# Mutations in a minibinder against a Uma2 family endonuclease

The target is a Uma2 family endonuclease from a Phycisphaerae bacterium.

Target sequence: MGPPAEKRLYSIAEYLKLEEKAKDKHEFHDGEILAMAGGSYEQSRIKTNLIVALGNRLRRGPCAPLDSDMRIRIHRRVDYVYPDASILCGPPEFDPDDRKRTTIVNPRVIFEVLSDSTEAHDRGEKFSLYREIPTMQEYVLISQRRPRVEVFYRQDDGSWLLTHFSELTAVARLRSVEIDLPLAELYTGVDFNPDPGVQHSAASAK

Starting binder sequence: MRLHYSRIDENTEEFILEDGGSILRIRYTRDDDDDDGSSTWKLVVLSDDDFNSEDESLAFNFVFAFIERR

The two are predicted to dock like this:
């Protein structure tokens, strides 16, 4: 069932109809429907810590965090994605092809918690895609393998300022929403060297 | 596709990708202000409108790997 299977290209309408009925999330990339992999315990902890940290800092302002169930359409391409988190400022703008208020087009910030197996590949592909979103001012990558947050900040001249934060004591500044995210808070309860083998041989054989 | 790397000066490096007459230029300049435990680069990306998106993704992967090792 891998990627070498013969291509089937779907229209946007077909994807949206299928996704409405699906049990699991799928991204859409120029006619291709791709299942999203499940995440690790550590990734789930980071995503939860992130949403809590964002909620506490954005509570009464014009911006709000959105979780990984918020679908985003990239206007200049034919892609539908589910980032691990996003920040929306002001009213949502919805994708005209999706009339159910389930797809926005105007995030200000996008967050991705990097997988431990495809980290390098995901960084370039995701940046190339997300920078096409004209409202996006910041793109934030969070490693699950070590304390590391990377912030891409879009500048007025079209360049990007890339800042790396590499210690638990560091504080990542998100300039577009004027908040500070301490790495220690994002990584609360995260084990960077989890024991992968303790319980796997006892799994049921379903 | 052809990839050119050059060091412009002690803080600035550049990748240029050529594919079928289309050009993608990625220049990054280290702005080292690590008093707060951070490292910063300014990234300038200029591409022809018809540059292939898969090649663009590959170029960013190369650049980010170089930056990470710095």
């Amino acid at each position: 069932m891998g990627p070498p299977a013969e291509k089937r290209l779907y229209s946007i309408a077909e994807y949206l109809k299928l996704e409405e009925k699906a049990k699991d999330k799928h991204e859409f990339h120029d006619g291709e429907i791709l299942a999203m992999a499940g995440g690790s315990y550590e990734q789930s902890r980071i995503k939860t810590n992130l949403i809590v940290a964002l909620g506490n800092r954005l509570r009464r302002g014009p911006c709000a965090p959105l979780d990984s169930d918020m679908r985003i359409r990239i206007h200049r391409r034919v892609d539908y994605v589910y980032p691990d988190a996003s920040i929306l400022c002001g009213p949502p703008e919805f994708d005209p092809d999706d009339r159910k208020r389930t797809t926005i087009v105007n995030p200000r910030v996008i967050f991705e918690v990097l997988s431990d197996s495809t980290e390098a590949h995901d960084r370039g592909e995701k940046f190339s895609l997300y920078r096409e979103i004209p409202t996006m001012q910041e793109y934030v990558l969070i490693s699950q393998r070590r304390p590391r947050v990377e912030v891409f900040y879009r500048q007025d001249d079209g360049s990007w300022l890339l800042t790396h934060f590499s210690e638990l004591t560091a504080v990542a500044r998100l300039r577009s929403v004027e908040i500070d995210l301490p790495l220690a808070e994002l990584y609360t309860g995260v084990d960077f060297n989890p024991d992968p083998g303790v319980q796997h041989s006892a799994a049921s054989a379903k | 596709m052809r990839l050119h790397y050059s060091r412009i000066d002690e803080n600035t490096e550049e990748f240029i990708l050529e594919d079928g007459g289309s050009i993608l230029r990625i220049r990054y300049t280290r702005d080292d202000d690590d008093d707060d435990g951070s490292s910063t680069w300014k990234l300038v990306v200029l591409s022809d409108d018809d540059f292939n998106s898969e090649d663009e993704s590959l170029a960013f992967n190369f650049v980010f790997a170089f930056i990470e090792r710095r």

All structures and binding outcomes described here are computed predictions, not measurements.

## F60T

Binder F60, on helix 1, rests against target G124, F127, S128 and R131. Replacing it with threonine greatly reduces predicted binding, and the starting design remains the parent. The variant cannot be placed reliably on the target. A short, polar side chain probably cannot cover the surface that the phenyl ring buries.

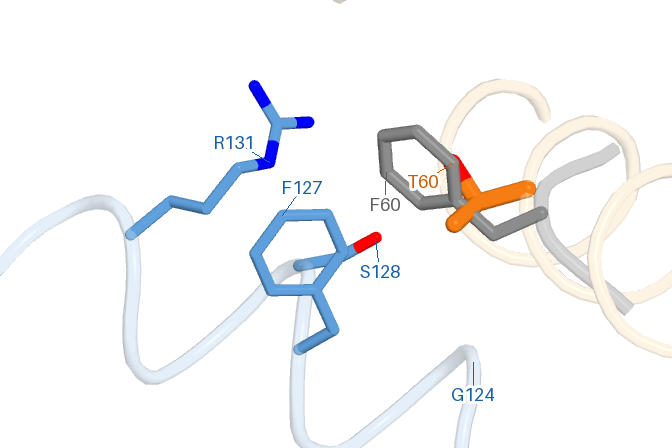
Binder mutation F60T beside target G124, F127, S128 and R131, with the old side chain gray, the new one orange and target residues blue. Each close-up shows one of several predicted models, with close polar atoms joined by dashes; the description keeps to bonds found in a majority of the models.

## F60Y + N61S

This variant adds a hydroxyl to the same binder ring and shortens neighboring N61, which hydrogen-bonds to the backbone of target G124. It comes out far behind in the prediction and is dropped. No dependable complex emerges. The hydroxyl may be hard to bury, or serine may fall short of the target backbone, but the two effects cannot be separated.

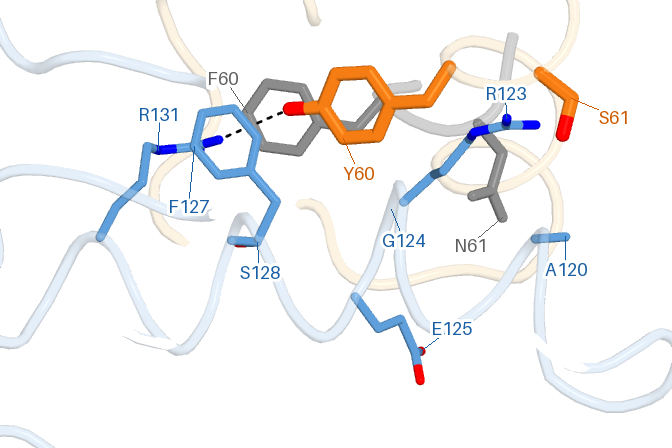
Binder mutations F60Y + N61S with target residues including G124, E125, F127 and R131.

## K42N + N61Y

Binder K42, on strand 4, forms a salt bridge with target D157 and lies against S159. It becomes asparagine, while binder N61, the partner of target G124, becomes tyrosine. The result is a large predicted loss, so the parent stays. The binder has no well-defined placement, which could reflect the missing positive charge, a bulky ring crowding the target helix, or both.

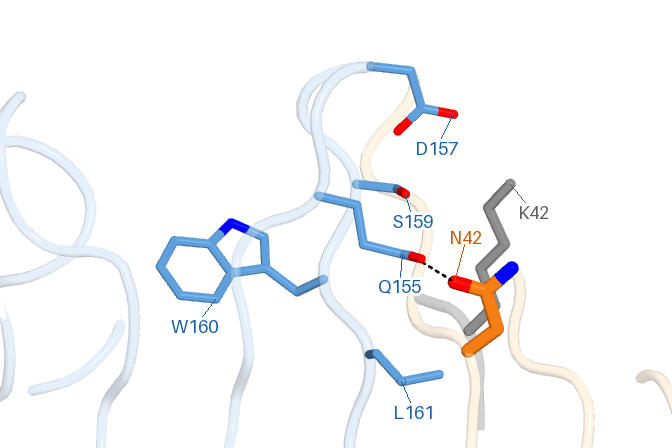
Binder mutation K42N near target D157, S159 and L161.

## L43N + F60V

Binder L43, on strand 4, touches target F127 and W160 and pairs with the W160 backbone, while binder F60 meets F127 from the helix. Changing them to asparagine and valine is predicted to diminish binding sharply, and neither mutation is kept. The modelled arrangement is too uncertain to assign contacts. Both mutations remove hydrophobic surface, plausibly exposing the target's aromatic patch.

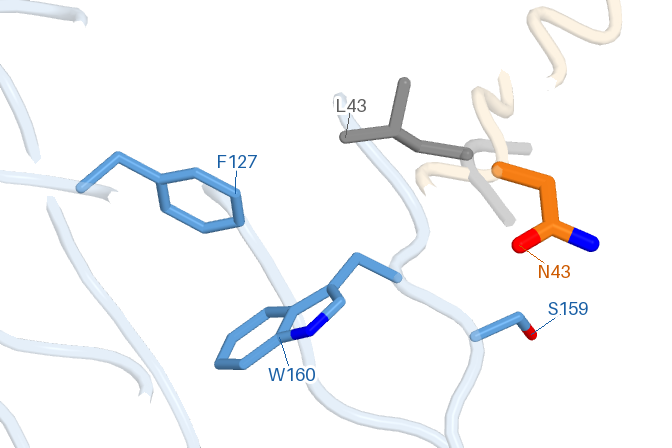
Binder mutation L43N, superimposed on the parent complex, with target F127, S159 and W160.

## E68Y

Binder E68, near the end of helix 1, forms salt bridges with target R123 and R146. With tyrosine here, predicted binding is improved, and the variant becomes the parent. The ring lies against target R123, E150 and H164 and hydrogen-bonds to E150. Elsewhere, binder L43 shifts its packing from target F127 and W160 to L162, and binder W41 leaves target H164. Burying this site appears to be worth more than the salt bridges, and removing a negative charge near E150 may also help.

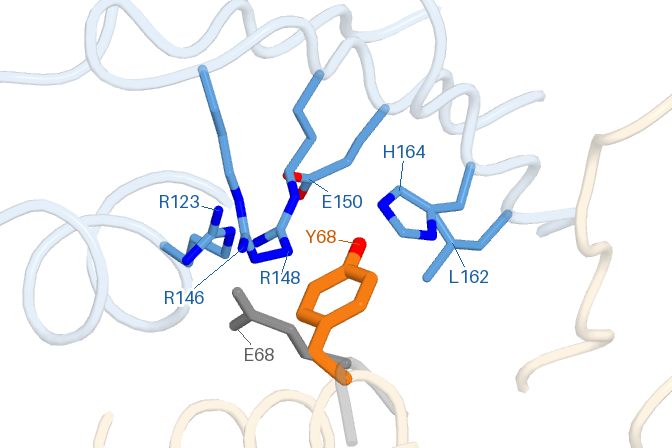
Binder mutation E68Y among target R123, R146, E150 and H164.

## S53R + S57G

On binder helix 1, S53 only grazes target R77 and S128, while S57 contacts target E125. The variant with arginine and glycine comes out ahead in the prediction, and both mutations are carried forward. Binder R53 forms a salt bridge with target D79 and lies against R77, despite sharing its positive charge. Binder G57 has only faint contact with target G124, E125 and S128. The new ion pair may help, as may the room left by glycine, but neither mutation is tested alone.

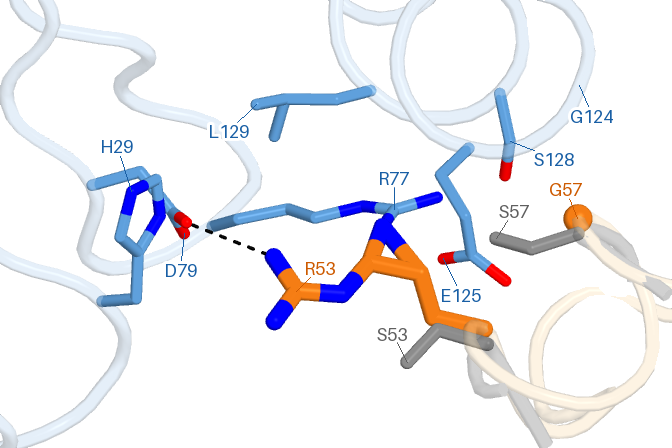
Binder mutations S53R + S57G near target R77, D79, E125 and S128.

## K42Y + R53F + E54K

Aromatic residues replace binder K42 and R53, the salt-bridge partners of target D157 and D79, respectively. Binder E54, a helix residue with no persistent target contact, reverses its charge. Predicted binding is strongly reduced, and the parent is retained.

Binder Y42 touches target L161 and binder F53 touches target R77, while K54 stays unengaged. The binder gains other contacts, including a backbone hydrogen bond from G37 to target S166, but its F60 loses target R131. The added contacts probably do not compensate for the lost salt bridges.

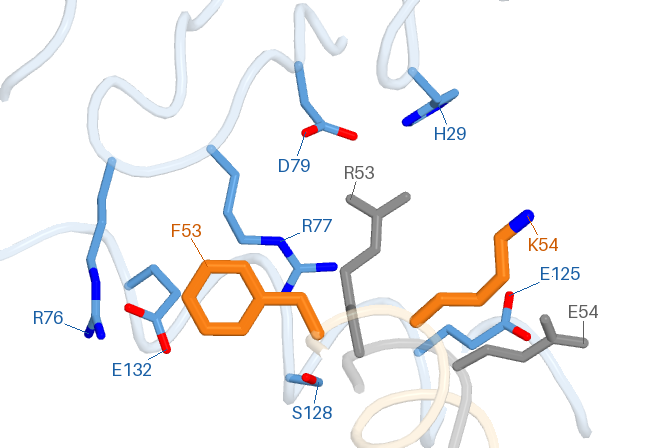
Binder mutations R53F + E54K with target residues including R77, D79 and E132.

## S38V

Binder S38, at the beginning of strand 4, sits against target F165. Valine is predicted to boost binding and joins the parent. It contacts the same ring, while binder G37 now hydrogen-bonds to target S166 and binder L43 regains target F127. The hydrogen bond from binder T40 to target T163 disappears. Valine offers a more hydrophobic surface and favors strand geometry, so it may both suit F165 and steady the extended backbone pairing.

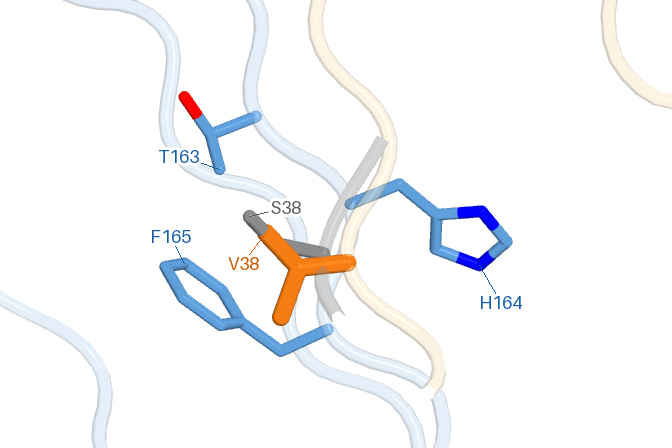
Binder mutation S38V beside target T163, H164 and F165.

## R53Y + F60H

In the current parent, binder R53 touches target R77 and now pairs with E132, while binder F60 still covers target G124, F127, S128 and R131. Introducing tyrosine and histidine gives a large predicted loss, and the variant is discarded. Binder Y53 retains R77 but has no salt bridge, and H60 reaches only target G124 and F127. Binder L43 also loses target F127, and binder N61 loses a hydrogen bond to the target E125 backbone. The smaller, more polar histidine may cover the helix poorly, although R53Y could share the blame.

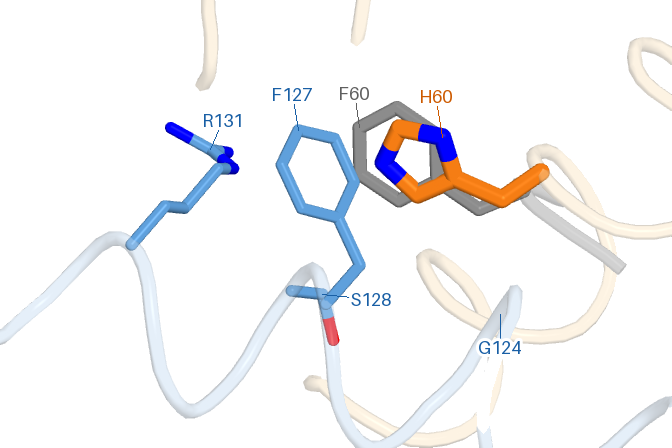
Binder mutation F60H with target G124, F127, S128 and R131.

## L43D + V45M + E56P

On the binder strand, L43 contacts target F127, W160 and L162, and V45 just brushes target R131. On the binder helix, E56 hydrogen-bonds to target S128 and forms a salt bridge with R131. The triple variant falls far behind in the prediction, leaving the parent in place. Its position on the target is unresolved. Aspartate would put a charge in a hydrophobic site, and proline would remove the salt bridge and could distort the helix. The contribution of methionine is unknown.

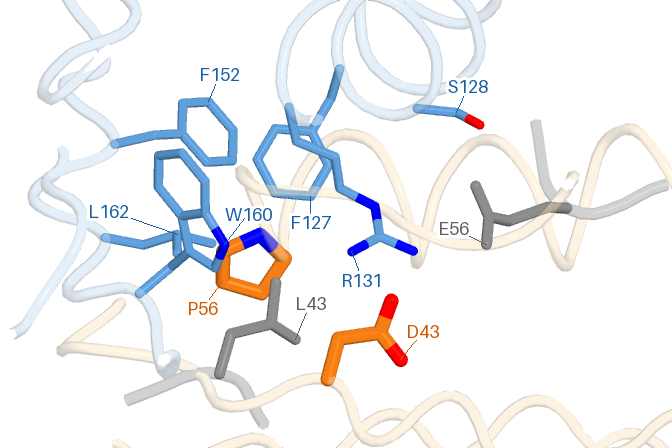
Binder mutations L43D + E56P, superimposed on the parent complex, near target F127, S128, R131, W160 and L162.

## K42A

Binder K42, which pairs with target D157 and touches S159, is trimmed to alanine. Predicted binding is greatly reduced, so lysine stays. Alanine makes only glancing contact with target W160 and L161. This isolated change suggests that lysine's charge and reach matter, consistent with the earlier variants containing K42N and K42Y.

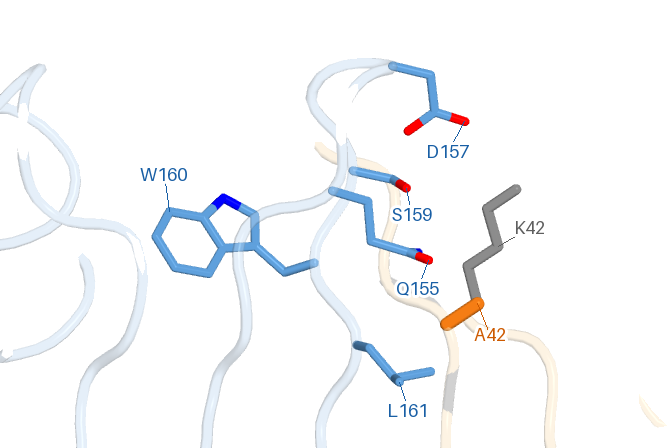
Binder mutation K42A near target D157, S159, W160 and L161.

## D35T

Binder D35 lies in a loop and makes no lasting contact with the target. Threonine leaves predicted binding essentially unchanged and is not adopted. It also stays clear of the target, so the charge here seems to matter little.

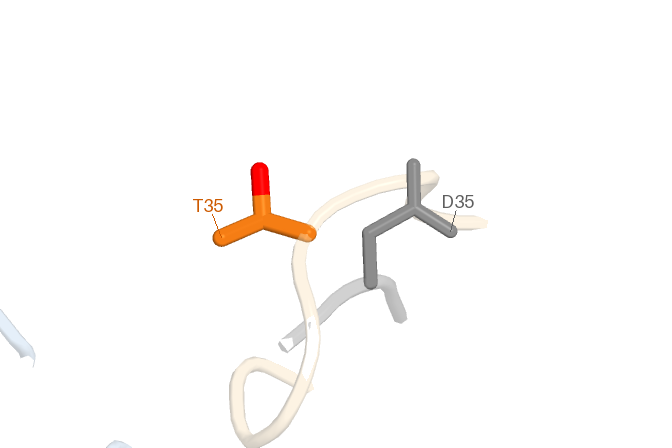
Binder mutation D35T, with no target residue near enough to be drawn.

## T40S

Binder T40, on strand 4, leans against target L161. The serine variant comes out about level in the prediction, and the parent keeps threonine. Serine touches target T163 instead, suggesting that threonine's methyl group is dispensable or that the new contact offsets the old.

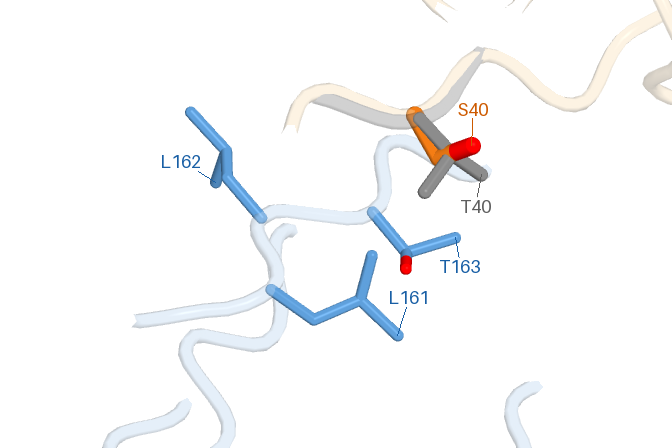
Binder mutation T40S alongside target L161, L162 and T163.

## G37A + V45I + Y68L

Binder G37, in the loop before strand 4, hydrogen-bonds through its backbone to target S166. Binder V45 scarcely reaches target R131, and binder Y68 lies against target R123, E150 and H164, by now without its hydrogen bond. Together the mutations give a predicted gain, and all three enter the parent.

Binder A37 keeps the S166 bonds and adds target E167, I45 reaches target F127, and L68 keeps tyrosine's partners while adding target L162. Binder T40 recovers its hydrogen bond to target T163, K42 adds target L161, and L43 trades target F127 for F152. Better nonpolar packing is a likely explanation, though no single mutation can be credited. Position 68 evidently does not require an aromatic ring.

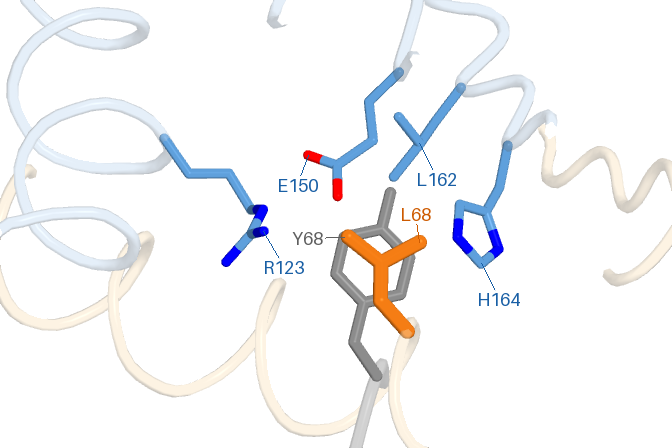
Binder mutation Y68L among target R123, E150, L162 and H164.

## T29I

Binder T29 sits on strand 3 without any consistent target contact. Isoleucine is predicted to diminish binding and is not kept. It does not engage the target either, and the contacts do not explain the loss.

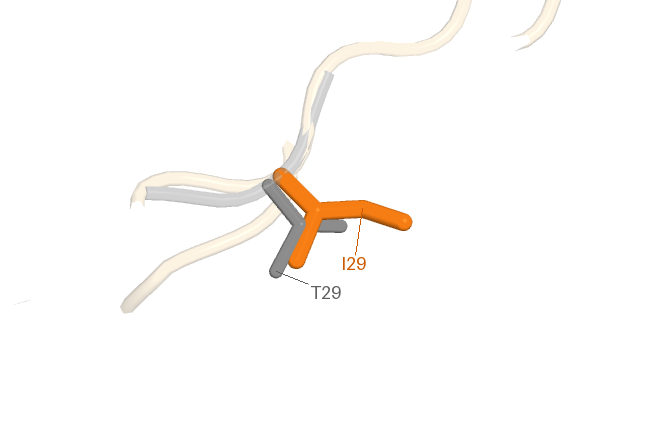
Binder mutation T29I, with no target residue within drawing distance.

## L43M + A65D

Binder L43 now nestles against target F152, W160 and L162, whereas binder A65, on helix 1, has no regular target partner. With methionine and aspartate, the variant comes out behind in the prediction, and the parent stands. Methionine preserves leucine's contacts, including the backbone bond to W160. However, hydrogen bonds from binder T40 to target T163 and from binder N61 to target E125 are lost, while the binder helix gains packing against target G124 and S128. A small shift across the interface may be responsible, and either mutation could cause it.

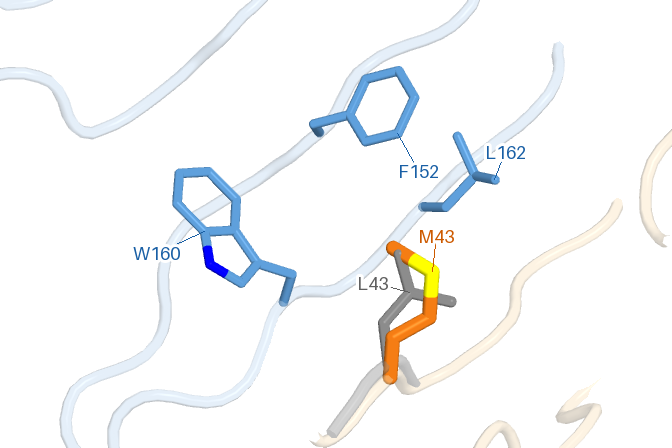
Binder mutation L43M beside target F152, W160 and L162.

## L43M

Here methionine alone replaces binder L43 at its site against target F152, W160 and L162. The predicted loss is large, and leucine is retained. Methionine keeps its contacts with W160 but meets target F127 in place of F152 and L162. Binder T40 again loses its bond to target T163, and binder N61 leaves target A120. Branched leucine may seat the strand better than flexible methionine, which would fit both L43M variants. Why the loss is milder alongside A65D is unclear.

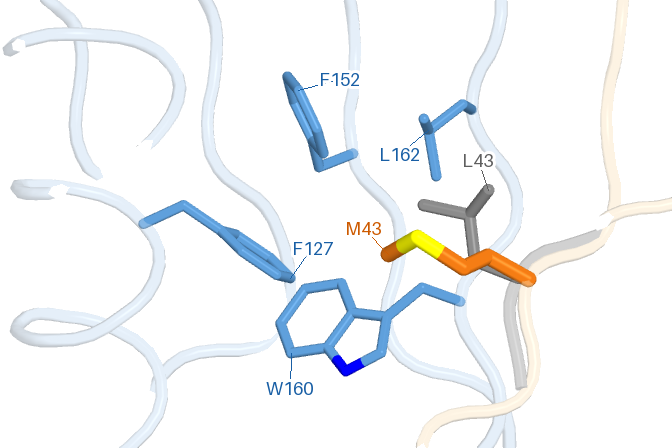
Binder mutation L43M with target F127, F152, W160 and L162.

## Final design and target preferences

The best design carries G37A + S38V + V45I + S53R + S57G + E68L, with position 68 reached by way of tyrosine. Its predicted binding is greatly improved over the start, and its interface is modelled with confidence.

Final binder sequence: MRLHYSRIDENTEEFILEDGGSILRIRYTRDDDDDDAVSTWKLVILSDDDFNREDEGLAFNFVFAFILRR

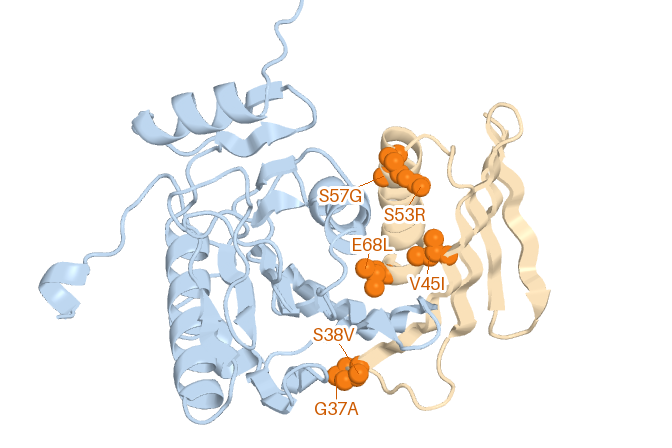
The whole final complex, with the target pale blue, the binder pale orange and side chains that differ from the start shown as orange spheres.

The predictions favor a binder that pairs a strand with the target's strand and lays a helix against the neighboring target helix. Binder A37, S39, W41 and L43 make backbone hydrogen bonds with target S166, H164, L162 and W160, respectively. Along this binder strand, single mutations support valine at 38 against target F165, lysine at 42 opposite target D157, and leucine at 43 among target F152, W160 and L162.

On the binder helix, the predictions favor phenylalanine at 60 over target G124 and F127, and an uncharged, largely hydrophobic residue at 68 beside target R123, E150 and H164. Binder F64 also covers target F127 and F152 but is never varied. Binder E56 and N61 supply polar contacts with the target helix, although they are changed only in combinations. Likewise, binder A37, I45, R53 and G57 are supported only as members of groups.

The changes to avoid, according to the predictions, are smaller or more polar residues at binder position 60, removal of the lysine at 42, and methionine at 43, probably along with polar or charged residues there. T40S and D35T are tolerated, but T29I shows that a position without target contacts can still affect predicted binding.